# Substitutions in a minibinder against a Mesorhizobium DUF995 protein

The starting design is a helical minibinder of 79 residues, and its target is a DUF995 domain-containing protein from an unclassified Mesorhizobium.

Starting design: NERERLKRQLAAFLKKATPEDREQFKKYMDYAAENGVPLEVAGKAFLSALTQKKEGESALEVIKSLFEDQKAYVARINQ

Target: MALIACGELAAAVNMAAAKDRAPAQAVPTAFEMQLYYADRTWNWADGAAYFAQDRRLRAWTAKPDSTSIAEGRWLLTNDGKMCMELVWRSKTYAATPIRTCFSHRIHNGNVEQRMEPGGGWYSFKHASGNAADEHRKFQEGDAKSIEFDTARKLVESKS

In silico complex, binder last:
Amino acid sequence: MALIACGELAAAVNMAAAKDRAPAQAVPTAFEMQLYYADRTWNWADGAAYFAQDRRLRAWTAKPDSTSIAEGRWLLTNDGKMCMELVWRSKTYAATPIRTCFSHRIHNGNVEQRMEPGGGWYSFKHASGNAADEHRKFQEGDAKSIEFDTARKLVESKS
Amino acid sequence: NERERLKRQLAAFLKKATPEDREQFKKYMDYAAENGVPLEVAGKAFLSALTQKKEGESALEVIKSLFEDQKAYVARINQ
């Protein structure tokens, strides 16, 4: 009697606990996230960010009427997030530190991404590649170092 | 450069590693080579995992956990 009752209660609790925890395959592990980010440059329309292997992060943006650079760090979580912690500055302004996180999930065997908080899910990486993948905007290495140095000189110039 | 920094960091780990750690790390790296994961990338993933090691977790536990993660990744991309 007691063994059967304890087993039924444990099963009910385990189902509730299992429902509250994502399956191991629901989010990329830090291993997989390292493949996507480390020693790579994420290109944007008006700038880029370089994710150094040692977790340094440098970024720049250049628009016709403004140029900014940022420096800081990036990190990975075991629940599929990448977070950028950056201080942006321009010639006339320096921001306080800003943390921006992107969540990742595995959906139908492919990786999707969204900006936190409240962003919509979009395609990040298909194993065989896909035109819609955001990871197509990544390049190996510090691919925009010249552009960063140019932006830094503009931000730090006295004239 | 980043590649040389990676090599130095891995060498420093291996110099202090126990025989069991070295054996498990070799299995992890061999699996990467056998399954098309670049060795530089597998090494970076390992150093990243060590940086984020939980209090009280051994290097061996980190290697074993990361190896399971690598196997899960390889299985998924080959589906």

Every structure here is modelled, and every effect on binding is predicted from those models rather than measured.

The starting design does not settle into a reliable position on the target, so its side chains cannot be assigned partners there. It serves as the first working design, meaning the best design so far, from which each candidate is made and against which it is judged.

Candidate 1. Y28F removes a hydroxyl in the binder's second helix, and Q52M trades an amide for a nonpolar chain in the third. Once both are made, the predicted interaction is undermined. The binder's placement stays uncertain, and neither substitution can be blamed alone.

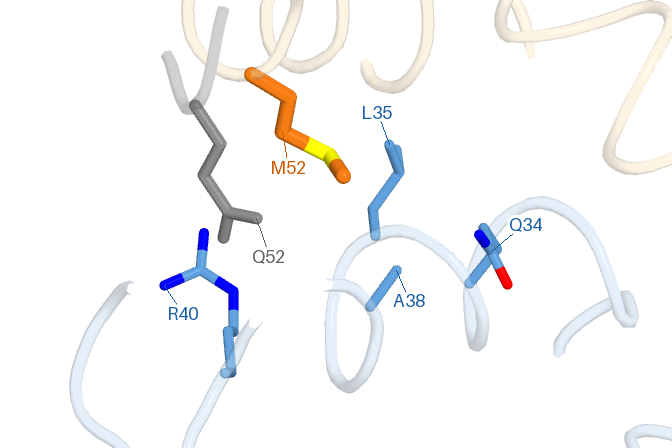
Q52M with target Q34, L35, A38 and R40, showing the old side chain in gray, the new one in orange and target residues in blue. Dashes in these pictures mark polar contacts in a single prediction; only those that persist from model to model count as bonds in the text.

Candidate 2. R76K, in the fourth helix, keeps a positive charge but offers fewer hydrogen-bond donors. Carrying it, the modelled complex appears less stable than the working design. There are no dependable contacts to explain why.

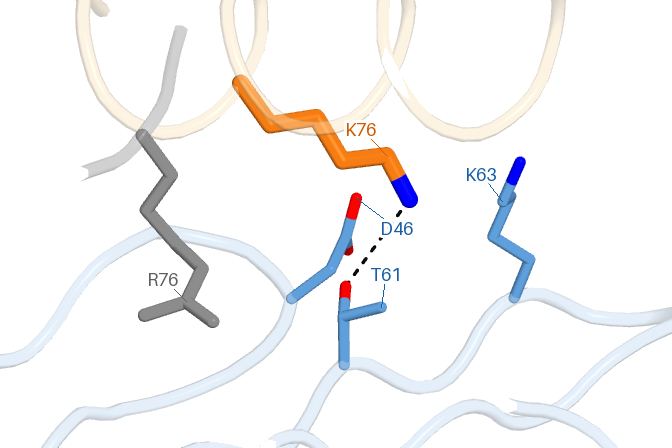
R76K with target D46, T61 and K63.

Candidate 3. Y73R replaces an aromatic ring in the fourth helix with a flexible, charged chain. The prediction flags it as probably looser than the working design. The ring may be useful, though neither model locates a partner for it.

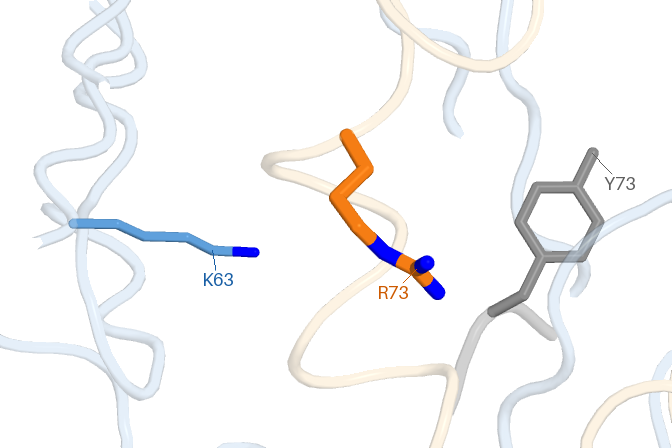
Y73R with target K63.

Candidate 4. R76Q exchanges arginine for a shorter, neutral amide. Once it is made, the computed interaction weakens. Since lysine also falls short, arginine's reach or its guanidinium group may matter beyond charge alone.

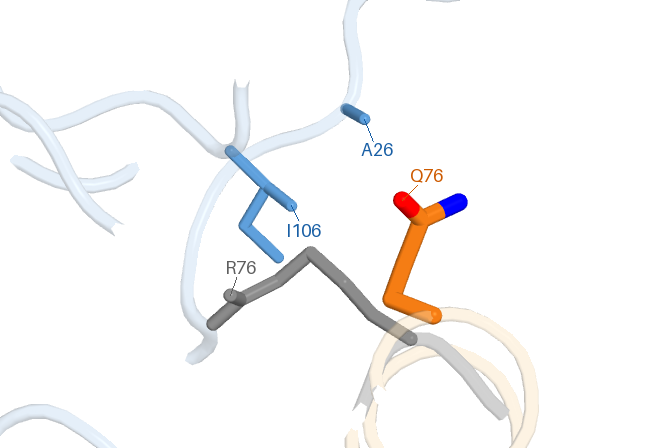
R76Q with target A26 and I106.

Candidate 5. A45L adds bulk to the third helix, while L47R puts a charge in place of a nearby hydrophobic residue. With this pair, the modelled complex appears less stable. It has no settled arrangement, and the two effects cannot be separated.

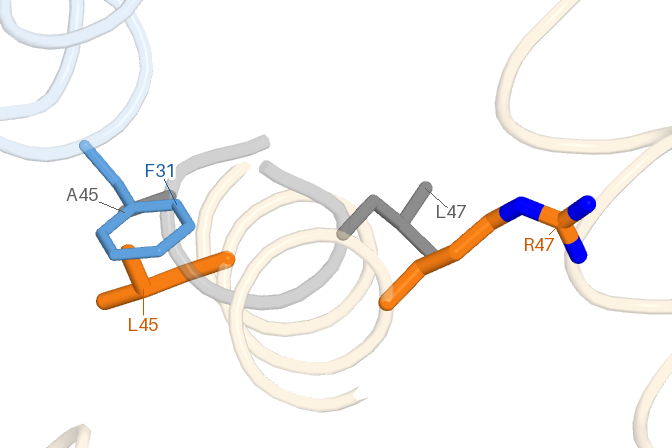
A45L and L47R with target F31.

Candidate 6. S48D and Q52V replace two neutral polar residues, a turn apart on the third helix, with an acid and a branched hydrocarbon. The pair is flagged as probably looser in the prediction. The model is too uncertain to supply a cause.

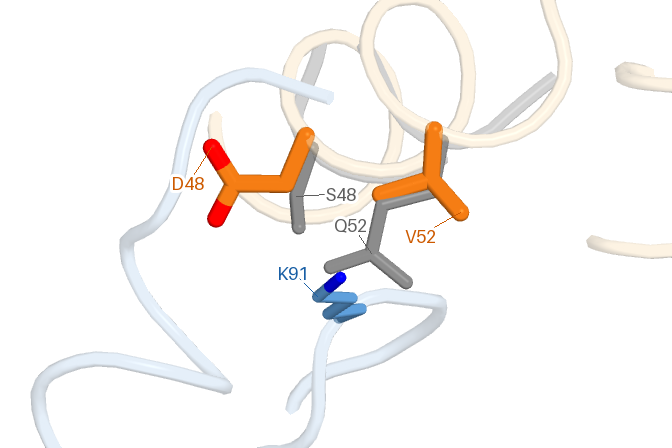
S48D and Q52V with target K91.

Candidate 7. Y73L keeps a hydrophobic side chain but gives up the ring and its hydroxyl. With leucine in place, the predicted interaction is undermined. The docking remains unclear, but hydrophobicity alone seems insufficient here.

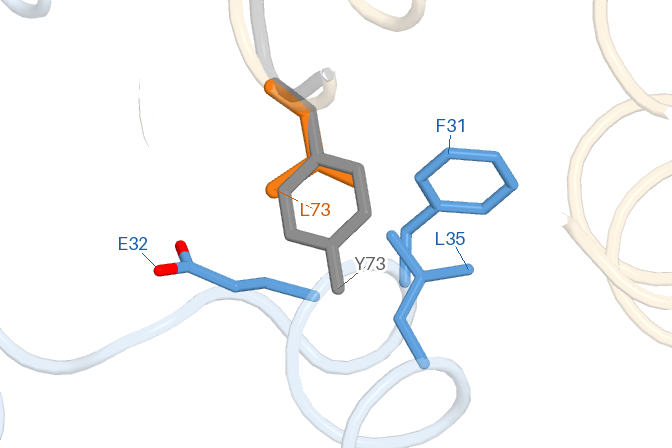
Y73L with target F31, E32 and L35.

Candidate 8. Y73H offers a smaller, more polar ring. Carrying it, the computed complex appears less stable than the working design, again without a trustworthy placement. Like arginine and leucine, histidine apparently cannot stand in for tyrosine.

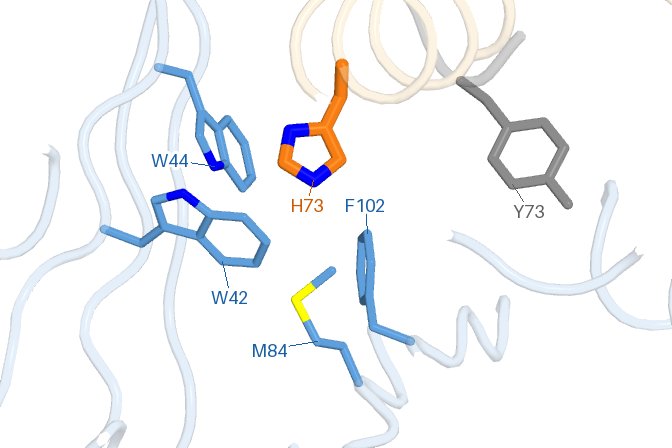
Y73H with target W42, W44, M84 and F102.

Candidate 9. T51A trims a third-helix threonine, which has no assignable partner, to a methyl side chain. The prediction flags it as probably far tighter than the working design. The binder now takes a definite position, with its A51 resting against D54 in a target loop. Alanine suits a helix better than a beta-branched residue does, and its small size may let this helix approach the target closely. T51A is carried forward.

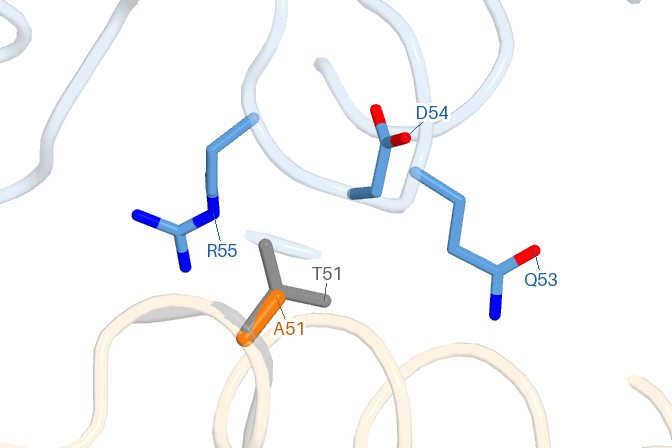
T51A with target Q53, D54 and R55.

Candidate 10. Q52E alters a glutamine that lies against target strand residues R55 and L75 and hydrogen-bonds to R55 and the backbone of L76. Once it is made, the predicted interaction is severely undermined. The glutamate forms salt bridges with target R55 and R73, but the glutamine's hydrogen bonds are gone, as is the bond from the binder's S48 backbone to R55. An amide can both donate and accept hydrogen bonds, whereas a carboxylate only accepts. That versatility seems worth more here than a complementary charge.

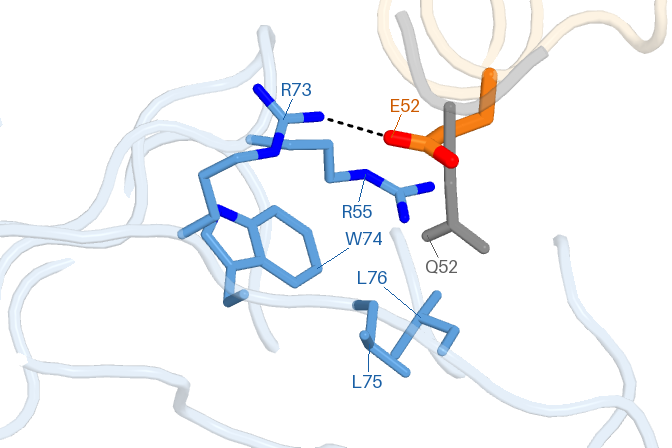
Q52E with target R55, R73, L75 and L76.

Candidate 11. D69G removes a fourth-helix side chain that sits against target T29 and F31. Carrying it, the modelled complex appears far less stable, and the binder loses its defined position. Both the missing packing and glycine's tendency to loosen helices could contribute.

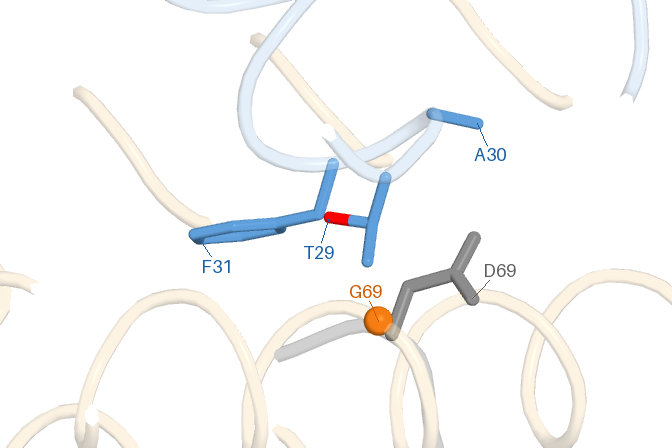
D69G with target T29, A30 and F31.

Candidate 12. Y73F takes only the hydroxyl from a tyrosine that covers target F31, E32 and L35. It is flagged as probably much looser in the prediction. The ring keeps F31 and E32 but loses L35, and the binder shifts. Its A45 leaves target Q34, and its S48 loses hydrogen bonds to Q34 and the target's Q53 backbone. Considering all the replacements at position 73, the whole tyrosine appears to be needed, perhaps to keep both contacting helices in register.

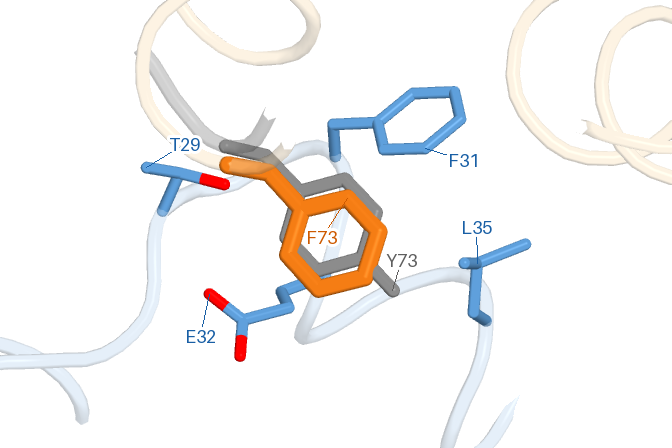
Y73F with target T29, F31, E32 and L35.

Candidate 13. K44A shortens a third-helix lysine that forms salt bridges with target D39 and E140 and leans on Q53. Once it is made, the computed interaction is greatly weakened, and no reliable docking remains. Alanine presumably lacks both the reach and the charge to serve these partners.

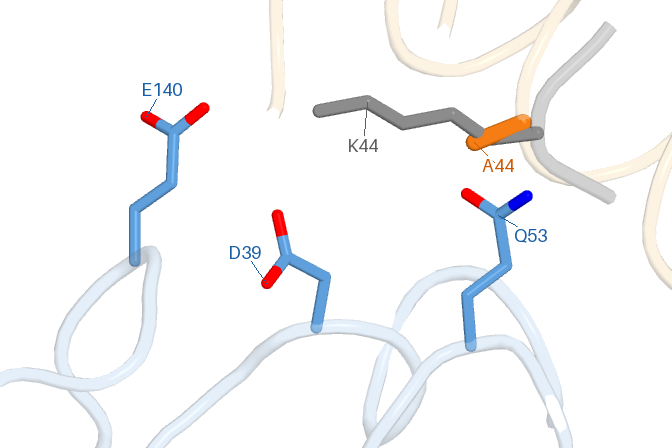
K44A with target D39, Q53 and E140.

Candidate 14. V37F enlarges a binder loop residue that only grazes target F31, and A51Y enlarges the alanine beside target D54. With both, the modelled complex appears far less stable and has no clear arrangement. Crowding at position 51 is plausible, but V37F may share the responsibility.

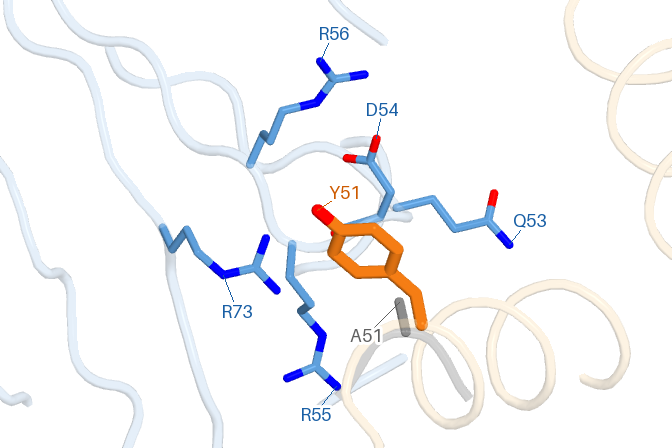
A51Y with target Q53, D54, R55 and R73.

Candidate 15. A51R, alone, puts a long, positive side chain where alanine meets target D54. The prediction marks it as probably far looser than the working design. One might expect a salt bridge, but the binder no longer docks consistently. Threonine and arginine both trail alanine, as does the tyrosine-containing pair, which suggests there is little room here.

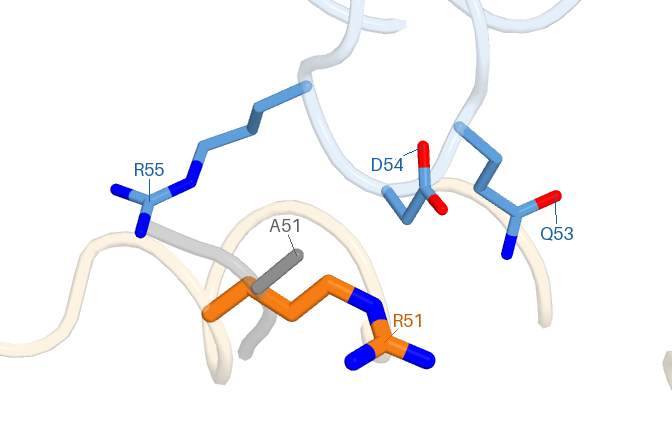
A51R with target Q53, D54 and R55.

Candidate 16. A49H enlarges an alanine that brushes target Q34 and R55, while Q52D replaces the glutamine bonded to target R55 and L76. Once both are made, the predicted interaction is badly undermined and the placement becomes uncertain. A poor fit for an acid at position 52 would agree with Q52E, though the histidine's bulk could also be at fault.

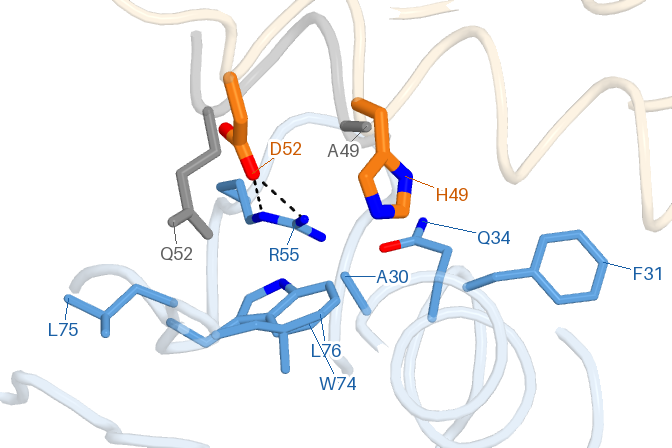
Q52D and A49H with target Q34, R55, L75 and L76.

Candidate 17. E2S changes a first-helix glutamate that lies near target D39. Carrying it, the modelled complex appears more stable than the working design. Serine hydrogen-bonds to D39, so the likely benefit is that a polar contact replaces repulsion between two acids. Elsewhere, binder R76 gains a hydrogen bond to the target's G109 backbone, and binder K44 leaves target Q53. Both shifts also accompany Q52E, so they do not by themselves signal an improvement. E2S joins T51A in the working design.

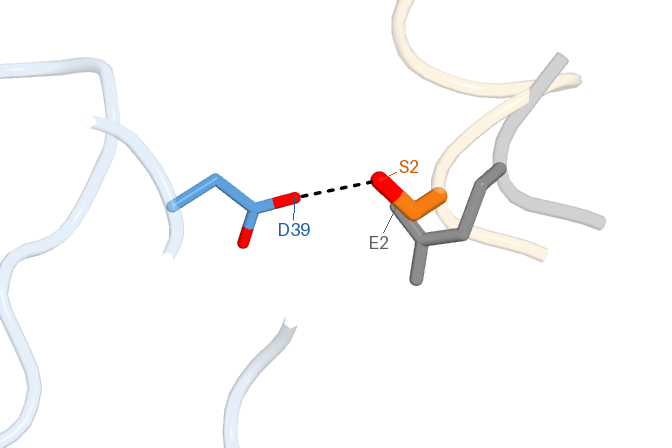
E2S with target D39.

Candidate 18. K15A removes a first-helix lysine with no persistent partner on the target. It is flagged as probably far looser in the prediction. The alanine has no lasting partner either, so the contacts leave this large drop unexplained.

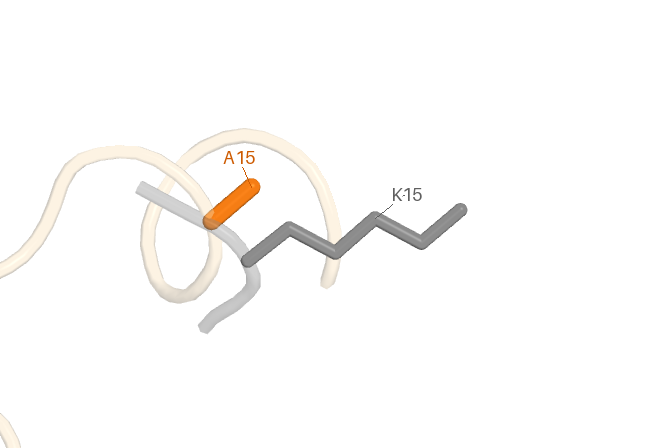
K15A, with no target residue near enough to be drawn.

Candidate 19. L66F and Q70L change two fourth-helix residues that both touch target F31. Once they are made, the predicted interaction is strengthened. Binder F66 spans target A30 and F31, and binder L70 lies against F31. The backbones of binder A51 and D69 gain hydrogen bonds to target R73 and T29, respectively. In exchange, binder Q9 loses its hydrogen bond to target Q53, binder V41 leaves target L35, and binder K44 loses its salt bridge with target D39. A more hydrophobic cover around F31 probably outweighs these losses, although neither substitution can be credited alone. Both are kept.

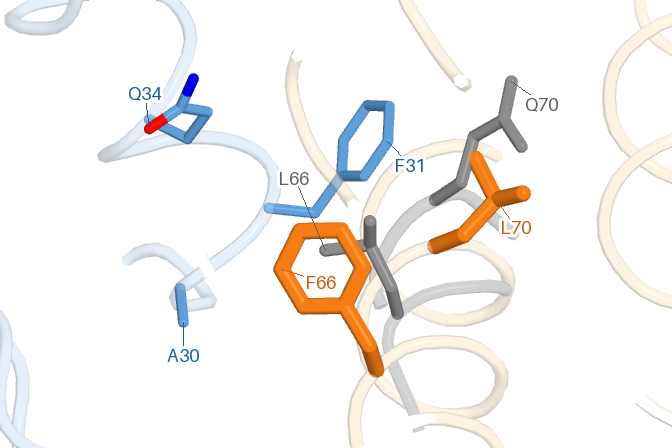
L66F and Q70L with target A30, F31 and Q34.

The highest-ranked design is candidate 19, which carries E2S, T51A, L66F and Q70L. It is predicted to bind far better than the starting design, and its interface is modelled with confidence.

Final design: NSRERLKRQLAAFLKKATPEDREQFKKYMDYAAENGVPLEVAGKAFLSALAQKKEGESALEVIKSFFEDLKAYVARINQ

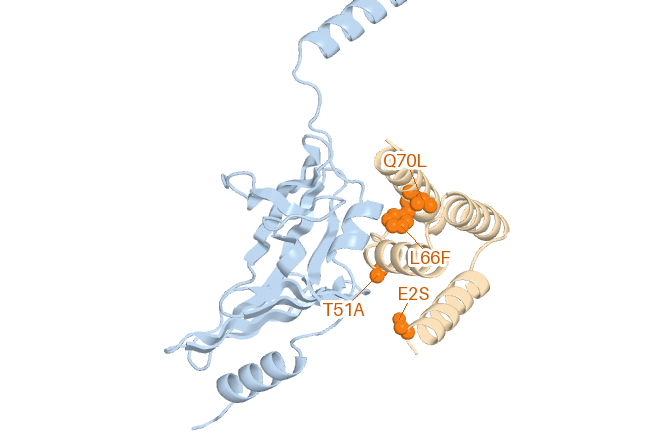
The whole final complex, with the target pale blue, the binder pale orange and the side chains that differ from the start as orange spheres.

For this target, the predictions favor an interface carried by the binder's third and fourth helices. The fourth surrounds target F31 with largely hydrophobic packing: phenylalanine at 66 together with leucine at 70, and tyrosine at 73, which also reaches target E32 and L35. Aspartate at 69 rests against target T29 and F31. Arginine at 76 forms a salt bridge with target E32 while reaching I106 and the G109 backbone.

On the third helix, the predictions favor alanine at 51 beside target D54, and neutral glutamine at 52 for bonding to target R55 and the L76 backbone. Lysine is preferred to alanine at 44, beside target Q53. Alanine at 45 fits against target F31 and Q34, and serine at 48 bonds to target Q34, Q53 and R55, though neither position is varied alone. On the first helix, serine is preferred to an acid at position 2, near target D39.

The predictions argue against bulk at binder position 51, an acid at 52, glycine at 69, alanine at 15, and even conservative replacements at 73 and 76. A nearby opposite charge on the target is not sufficient reason to add a charged side chain, because fit and hydrogen bonding appear to count for more on this surface.